Scientist: The target is large ribosomal subunit protein uL13: MKSYLAKPQEIERKWYVIDVAGKPLGRAASQIASILRGKNKPIYTPNVDTGDYVIVLNAEKVLLTGKKADQKMFRHHTLYPGGLKEMSYKDAIAKKADFVFYEAVRRMLPSGVLGRKMIKKLKVYKGEEHNNEAQKPEVLELKY

The starting binder is: PEYFADWSIRERLEALIFFAQALLENPDEDNVEEIYEILESAAEDYGAEDPDGENADLFAQMRALIERYRALLQQ

Computed backbone of the complex, before any changes:
Amino acid sequence: MKSYLAKPQEIERKWYVIDVAGKPLGRAASQIASILRGKNKPIYTPNVDTGDYVIVLNAEKVLLTGKKADQKMFRHHTLYPGGLKEMSYKDAIAKKADFVFYEAVRRMLPSGVLGRKMIKKLKVYKGEEHNNEAQKPEVLELKY
Amino acid sequence: PEYFADWSIRERLEALIFFAQALLENPDEDNVEEIYEILESAAEDYGAEDPDGENADLFAQMRALIERYRALLQQ
Repeated sequence: MKSYLAKPQEIERKWYVIDVAGKPLGRAASQIASILRGKNKPIYTPNVDTGDYVIVLNAEKVLLTGKKADQKMFRHHTLYPGGLKEMSYKDAIAKKADFVFYEAVRRMLPSGVLGRKMIKKLKVYKGEEHNNEAQKPEVLELKY
Repeated sequence: PEYFADWSIRERLEALIFFAQALLENPDEDNVEEIYEILESAAEDYGAEDPDGENADLFAQMRALIERYRALLQQ
């Protein structure tokens, strides 16, 4: 055996809390998926879940942004004719943003049993409150 | 905590369809690609988990949405 093979019951797992308010969905999801997979750990093994737990806060405030993010500011100044349509869009985001965020992360994880284990370590909250204080999660700032 | 892992396939599809339909009412060119990728992945993965066709109506709706999003990406 040329490398260490992690045993699931020996893996120490941390809990992170991450505020995604104002963060682009795809970039936030990618970083969180990496944490769930454990790719940053020296004991990373492709067929073993070595990842950590992640608590996501403010999923309703995630930024759905693409290639031309700096051009969005000018569109905001001209919302008068389409104001009601944007309110419907923002209402849909607020109602389903937590599940959509969950799905953005899930699609970046391995398929099958391994990915299902990894995604169970993800807890997504719409607002600022979470129920995992007993685990004493560490605040993590996403790289931007 | 939200336990989305315990959601049924129907619940998951309904949530994605609702969100994707609402987004089409106010399309933002910057988010269309991300949502398209989410919808494609979900249709493939949840389709594999529903071999009996129990949710064929929702998968048909999702595939129609994917086509609309694809058209938007082509400009």

Colleague: All structures and effects on binding here are computed predictions, not measurements.

Scientist: The first step puts arginine in place of Glu34 and glutamine in place of Ile35, in the binder's second helix. What happens?

Colleague: Predicted affinity decreases sharply. Glu34 pairs with the target's Arg107, while Ile35 grazes its Val100. The variant cannot be placed reliably, perhaps because arginine turns an attraction into repulsion.

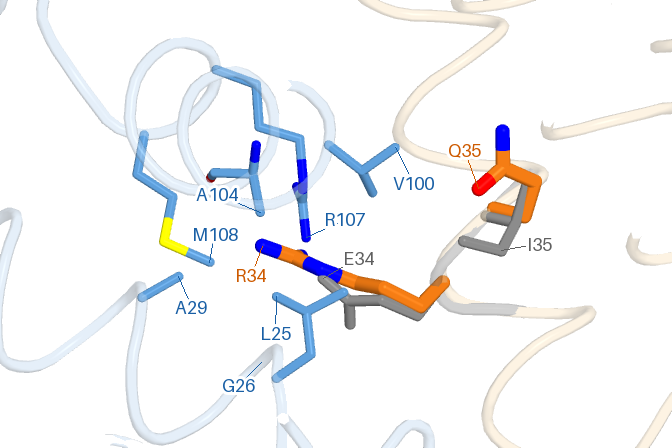
Arg34 and Gln35 overlaid on the earlier pose near the target's Val100 and Arg107, with old side chains gray, new ones orange and target residues blue. Dashes in these pictures mark polar contacts in a single prediction; a bond that most other predictions lack is treated as absent in the text.

Scientist: What about arginine in place of Glu25, in the first helix, and leucine in place of Ala42, in the second?

Colleague: That scores far below the start. Both positions go from marginal to closer contact: Arg25 hydrogen-bonds to the target's Tyr89, and Leu42 meets its Glu103 and Arg107. But the binder shifts, and its Leu16 and Leu23 lose their packing, possibly pushed away by the added bulk.

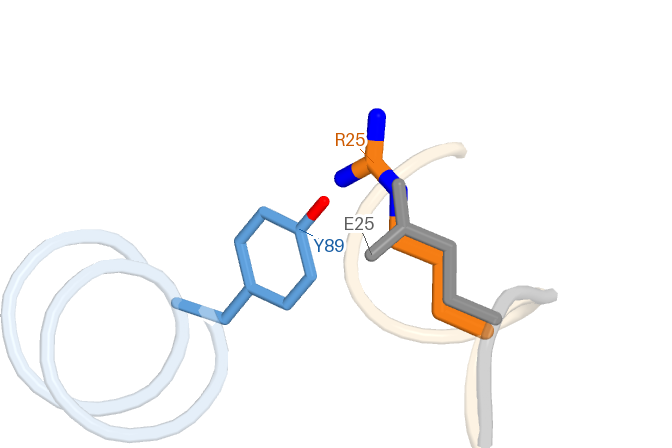
Arginine in place of Glu25 by the target's Tyr89, with the old binder overlaid on the new pose.

Scientist: And phenylalanine in place of both Leu16, in the first helix, and Glu37, in the second?

Colleague: This is expected to hurt badly. Phe16 keeps leucine's contacts with the target's Phe99 and Glu103, but Phe37 cannot make glutamate's salt bridge to the target's Arg107. The binder also moves, and either replacement could be responsible.

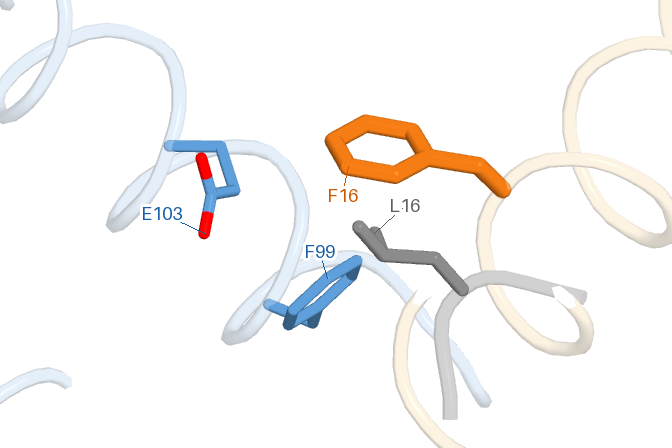
Phenylalanine in place of Leu16 beside the target's Phe99 and Glu103.

Scientist: Next is proline in place of Glu2 and aspartate in place of Tyr3, in the opening loop.

Colleague: Predicted affinity increases, making this the best design so far. The old residues only brush the target's Asp98, Val124 and Lys123. Pro2 still brushes Asp98, and Asp3 has no lasting partner. Contacts don't explain the gain, though proline may stiffen the loop.

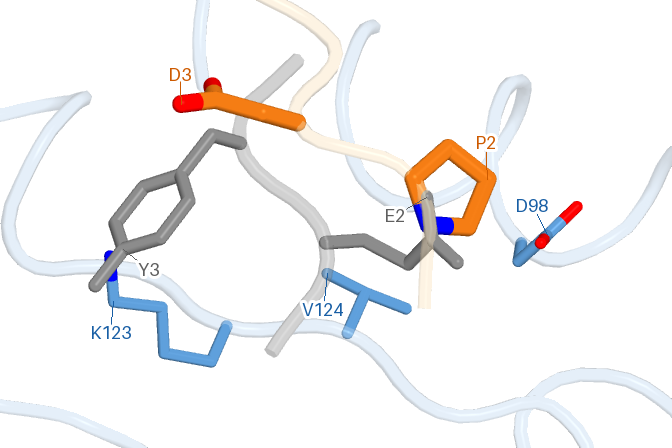
Pro2 and Asp3 with the target's Asp98, Lys123 and Val124.

Scientist: Keeping those, what does asparagine in place of Leu16 do, with tyrosine in place of Phe19, also in the first helix?

Colleague: By the model, it is much less likely to bind. Asn16 trades leucine's packing for a hydrogen bond to the target's Glu103. Phe19 nestles among the target's Leu63, Ile93, Lys96 and Val100, whereas Tyr19, in a shifted pose, touches Phe99 and Val100. This largely oily patch may resist added polarity.

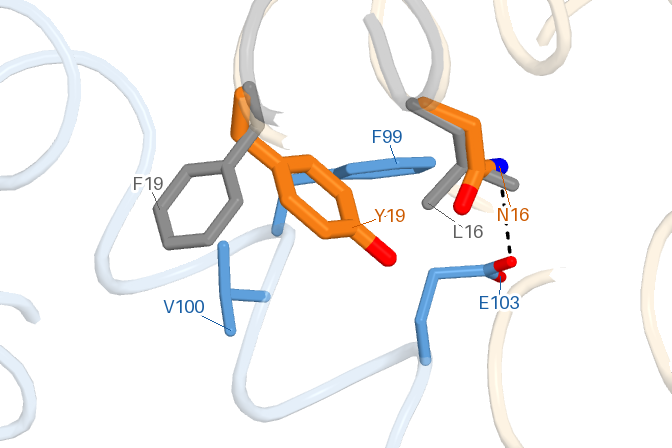
Tyr19 and Asn16 near the target's Phe99, Val100 and Glu103, with the old binder overlaid on the new pose.

Scientist: How about glutamate in place of neighbouring Ala15, with tyrosine in place of Leu16?

Colleague: It scores far below the best design so far. Both keep their partners, and Glu15 adds a salt bridge to the target's Lys96. However, the binder slides, and its Glu34 loses the target's Leu25 and Arg107. The new charge pairs apparently don't compensate.

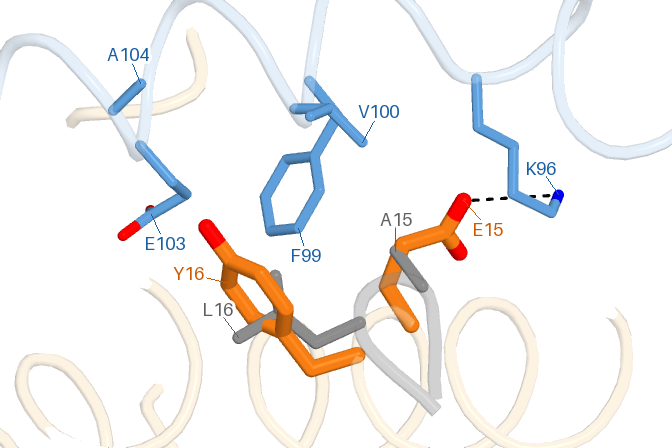
Tyr16 and Glu15 with the target's Lys96, Phe99 and Glu103.

Scientist: Then phenylalanine in place of Glu34 and serine in place of Glu37?

Colleague: Predicted affinity decreases. Phe34 retains the target's Leu25 and Gly26 and adds Ala104, while Ser37 hydrogen-bonds to its Arg107. Both salt bridges to that arginine disappear, suggesting that charge matters more here than extra packing.

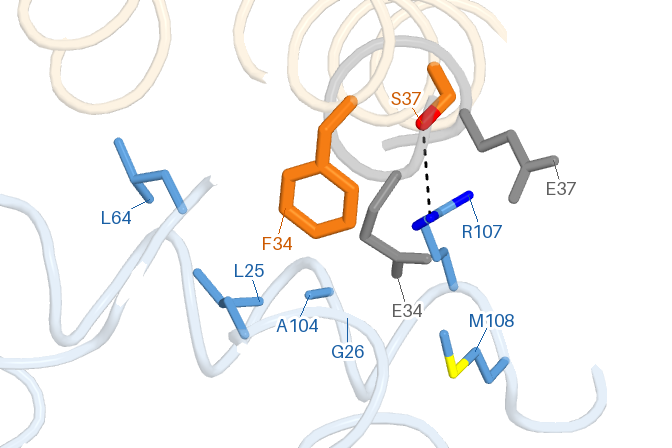
Phe34 and Ser37 near the target's Leu25, Gly26, Ala104 and Arg107.

Scientist: What about isoleucine in place of Phe4, in the opening loop, and glutamine in place of Asp45, in the second helix?

Colleague: The pair is expected to hurt. Ile4 keeps the target's Asp98, Phe99 and Tyr102, but the binder's Pro1 leaves the target's Tyr125. Gln45 turns a salt bridge with the target's Arg106 into a hydrogen bond. Losing either the ring or the charge might account for it.

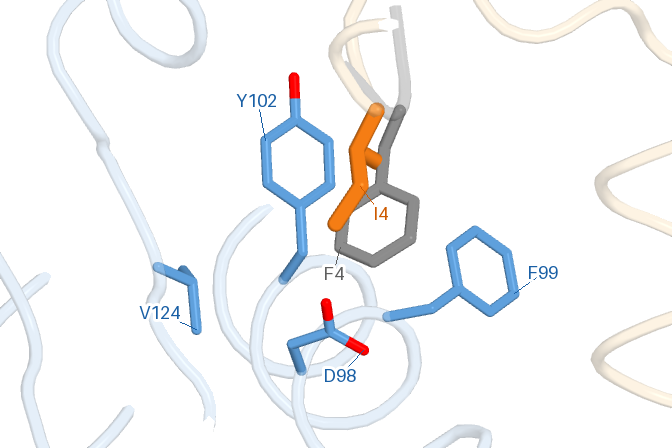
Isoleucine in place of Phe4 beside the target's Asp98, Phe99 and Tyr102.

Scientist: And phenylalanine in place of Leu16 again, now with aspartate in place of Glu34?

Colleague: That scores below the best design so far. Phe16 again keeps leucine's partners. Asp34 touches the target's Leu64 instead of Leu25, Gly26 and Arg107. It has the same charge as glutamate but is probably too short for the salt bridge.

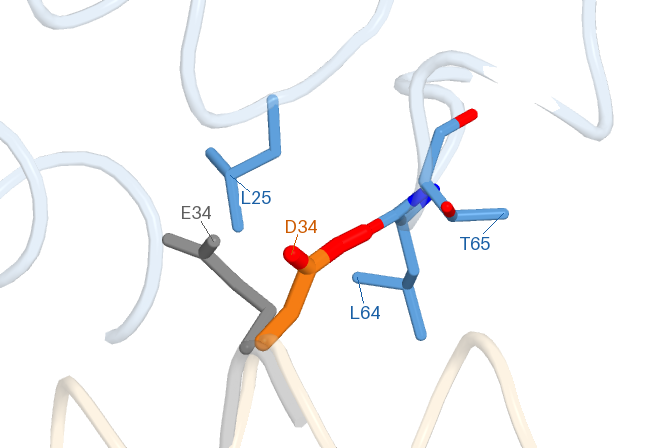
Aspartate in place of Glu34 near the target's Leu25 and Leu64, with the old binder overlaid on the new pose.

Scientist: Suppose we put aspartate in place of Ala15 and tryptophan in place of Ile38, in the second helix?

Colleague: Predicted affinity drops steeply. Ala15 lies against the target's Lys96 and Phe99, and Ile38 against its Ala104. No dependable arrangement emerges for the variant, perhaps because these close fits leave little room for charge or bulk.

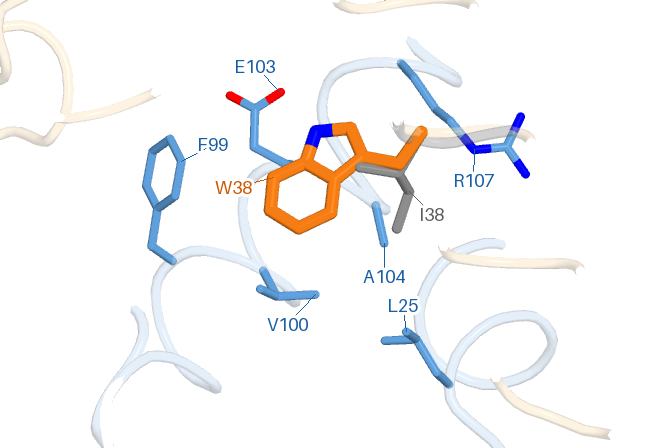
Tryptophan in place of Ile38, overlaid on the earlier pose near the target's Glu103 and Ala104.

Scientist: What of valine in place of Pro1, at the chain's tip, and glutamine in place of Phe19?

Colleague: Binding becomes far less likely, by the model. Pro1 rests on the target's Tyr125 and Phe19 fills the oily patch, but the variant's position is uncertain. Polar glutamine is plausibly a poor substitute for that ring, though valine may contribute.

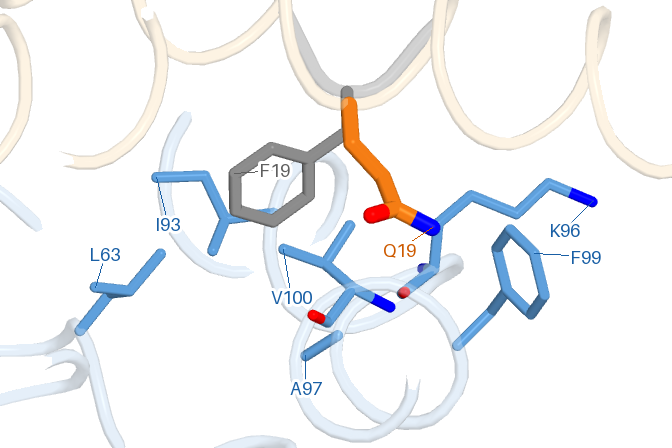
Glutamine in place of Phe19, overlaid on the earlier pose near the target's Leu63, Ile93 and Val100.

Scientist: Now histidine in place of Phe4, and aspartate in place of Leu23 in the first helix?

Colleague: This is expected to help, and becomes the best design so far. His4 keeps phenylalanine's three partners and adds a hydrogen bond to the target's Asp98. Leu23 only skims the target's Tyr89 and Ile93, whereas Asp23 forms a salt bridge with its Lys67. The binder's Gln21 also gains the target's Phe74, although its Phe19 loses Lys96. Either new polar link could drive the gain.

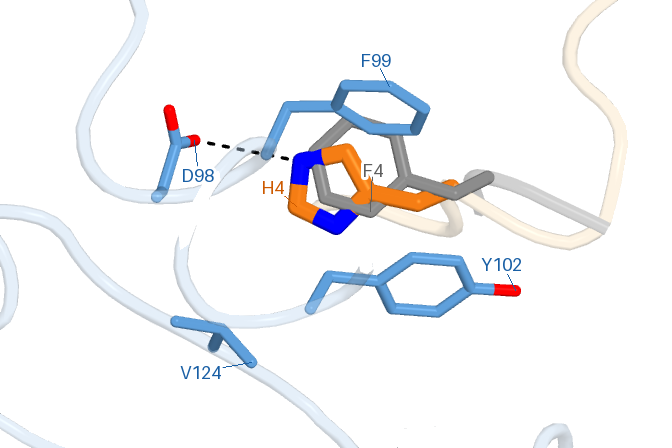
Histidine in place of Phe4 with the target's Asp98, Phe99 and Tyr102.

Scientist: Building on that, what about tyrosine in place of Phe19 with aspartate in place of Glu34?

Colleague: Predicted affinity falls a long way. With no trustworthy pose, the new contacts are unknown. The hydroxyl may disturb Phe19's fit against the target's Leu63, Ile93 and Val100, while the shorter acid may again miss its Arg107.

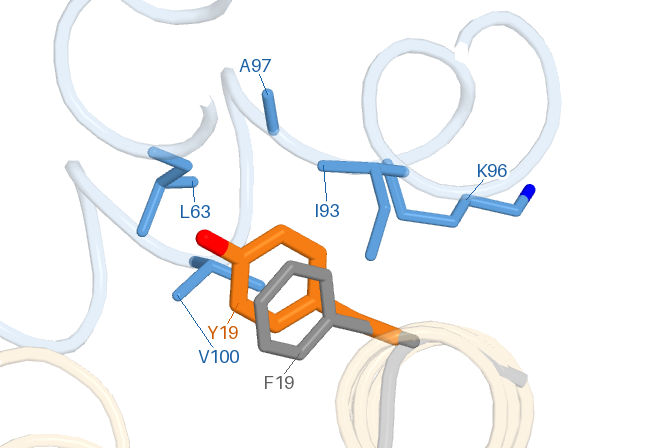
Tyrosine in place of Phe19, overlaid on the earlier pose near the target's Leu63, Ile93 and Val100.

Scientist: And tryptophan in place of Phe19, with phenylalanine in place of Ala42?

Colleague: It scores far below the best design so far, and the model cannot settle on a placement. Tryptophan may overfill the oily patch. Ala42 only just reaches the target's Glu103 and Arg106, but that need not mean a ring fits there.

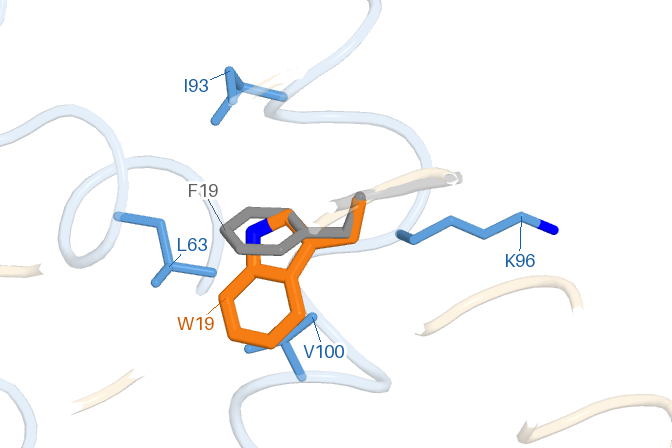
Tryptophan in place of Phe19, overlaid on the earlier pose near the target's Leu63, Ile93 and Val100.

Scientist: What follows from alanine in place of Pro2 and aspartate in place of Glu25?

Colleague: Predicted affinity is essentially unchanged, so neither is kept. Position 2 has no stable contact either way. Asp25 still packs against the target's Phe74 but loses glutamate's salt bridge to its Lys72, so that bridge seems dispensable.

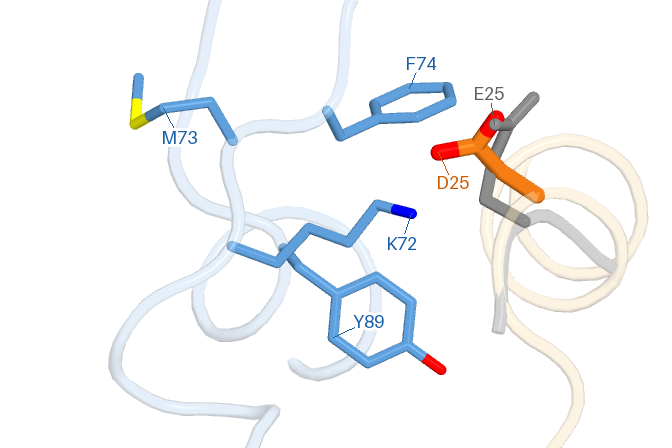
Aspartate in place of Glu25 near the target's Lys72 and Phe74.

Scientist: How about glycine in place of both Gln21, in the first helix, and Ala42?

Colleague: That is expected to hurt greatly. Gly21 gives up glutamine's packing on the target's Phe74, and Gly42 brushes only its Arg106. Glycine's flexibility may also loosen both helices.

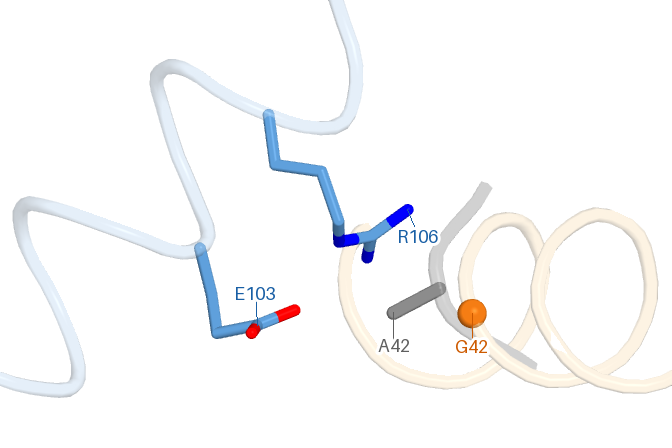
Glycine in place of Ala42 near the target's Glu103 and Arg106.

Scientist: Which design is best overall?

Colleague: The one carrying Pro2, Asp3, His4 and Asp23, which scores far above the start and has a confidently predicted interface: PPDHADWSIRERLEALIFFAQADLENPDEDNVEEIYEILESAAEDYGAEDPDGENADLFAQMRALIERYRALLQQ

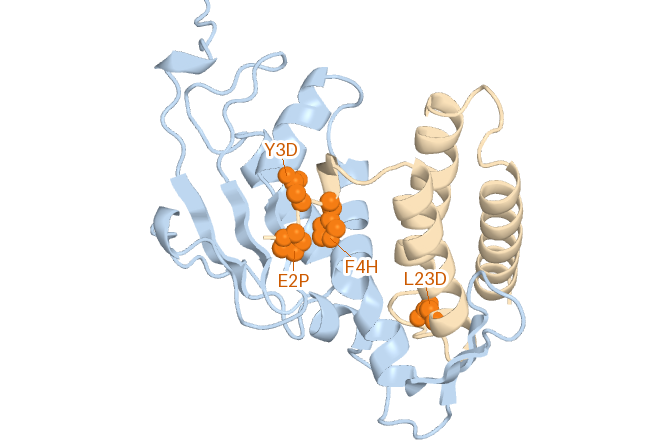
The final complex, with the target pale blue, the binder pale orange and side chains that differ from the start as orange spheres.

Scientist: So what does this target want from a binder?

Colleague: The replacements came in pairs, so individual roles are inferred. The predictions favor a nonpolar first-helix face: Phe19 against the target's Leu63, Ile93 and Val100, with Ala15 and Leu16 on its Phe99. The binder's Phe18, never varied, packs on a broad patch including the target's Phe74 and Ala92. In the second helix, Ile38 covers the target's Ala104.

Around this core, they favor acids: Glu34 and Glu37 for the target's Arg107, Asp45 for its Arg106, and Asp23 for its Lys67. Position 4 suits a ring that can also hydrogen-bond to the target's Asp98.

They argue against polar or larger residues at binder positions 15, 16 and 19, bulk at 38 and 42, glycine in the helices, and shortening, neutralizing or reversing the acid at 34.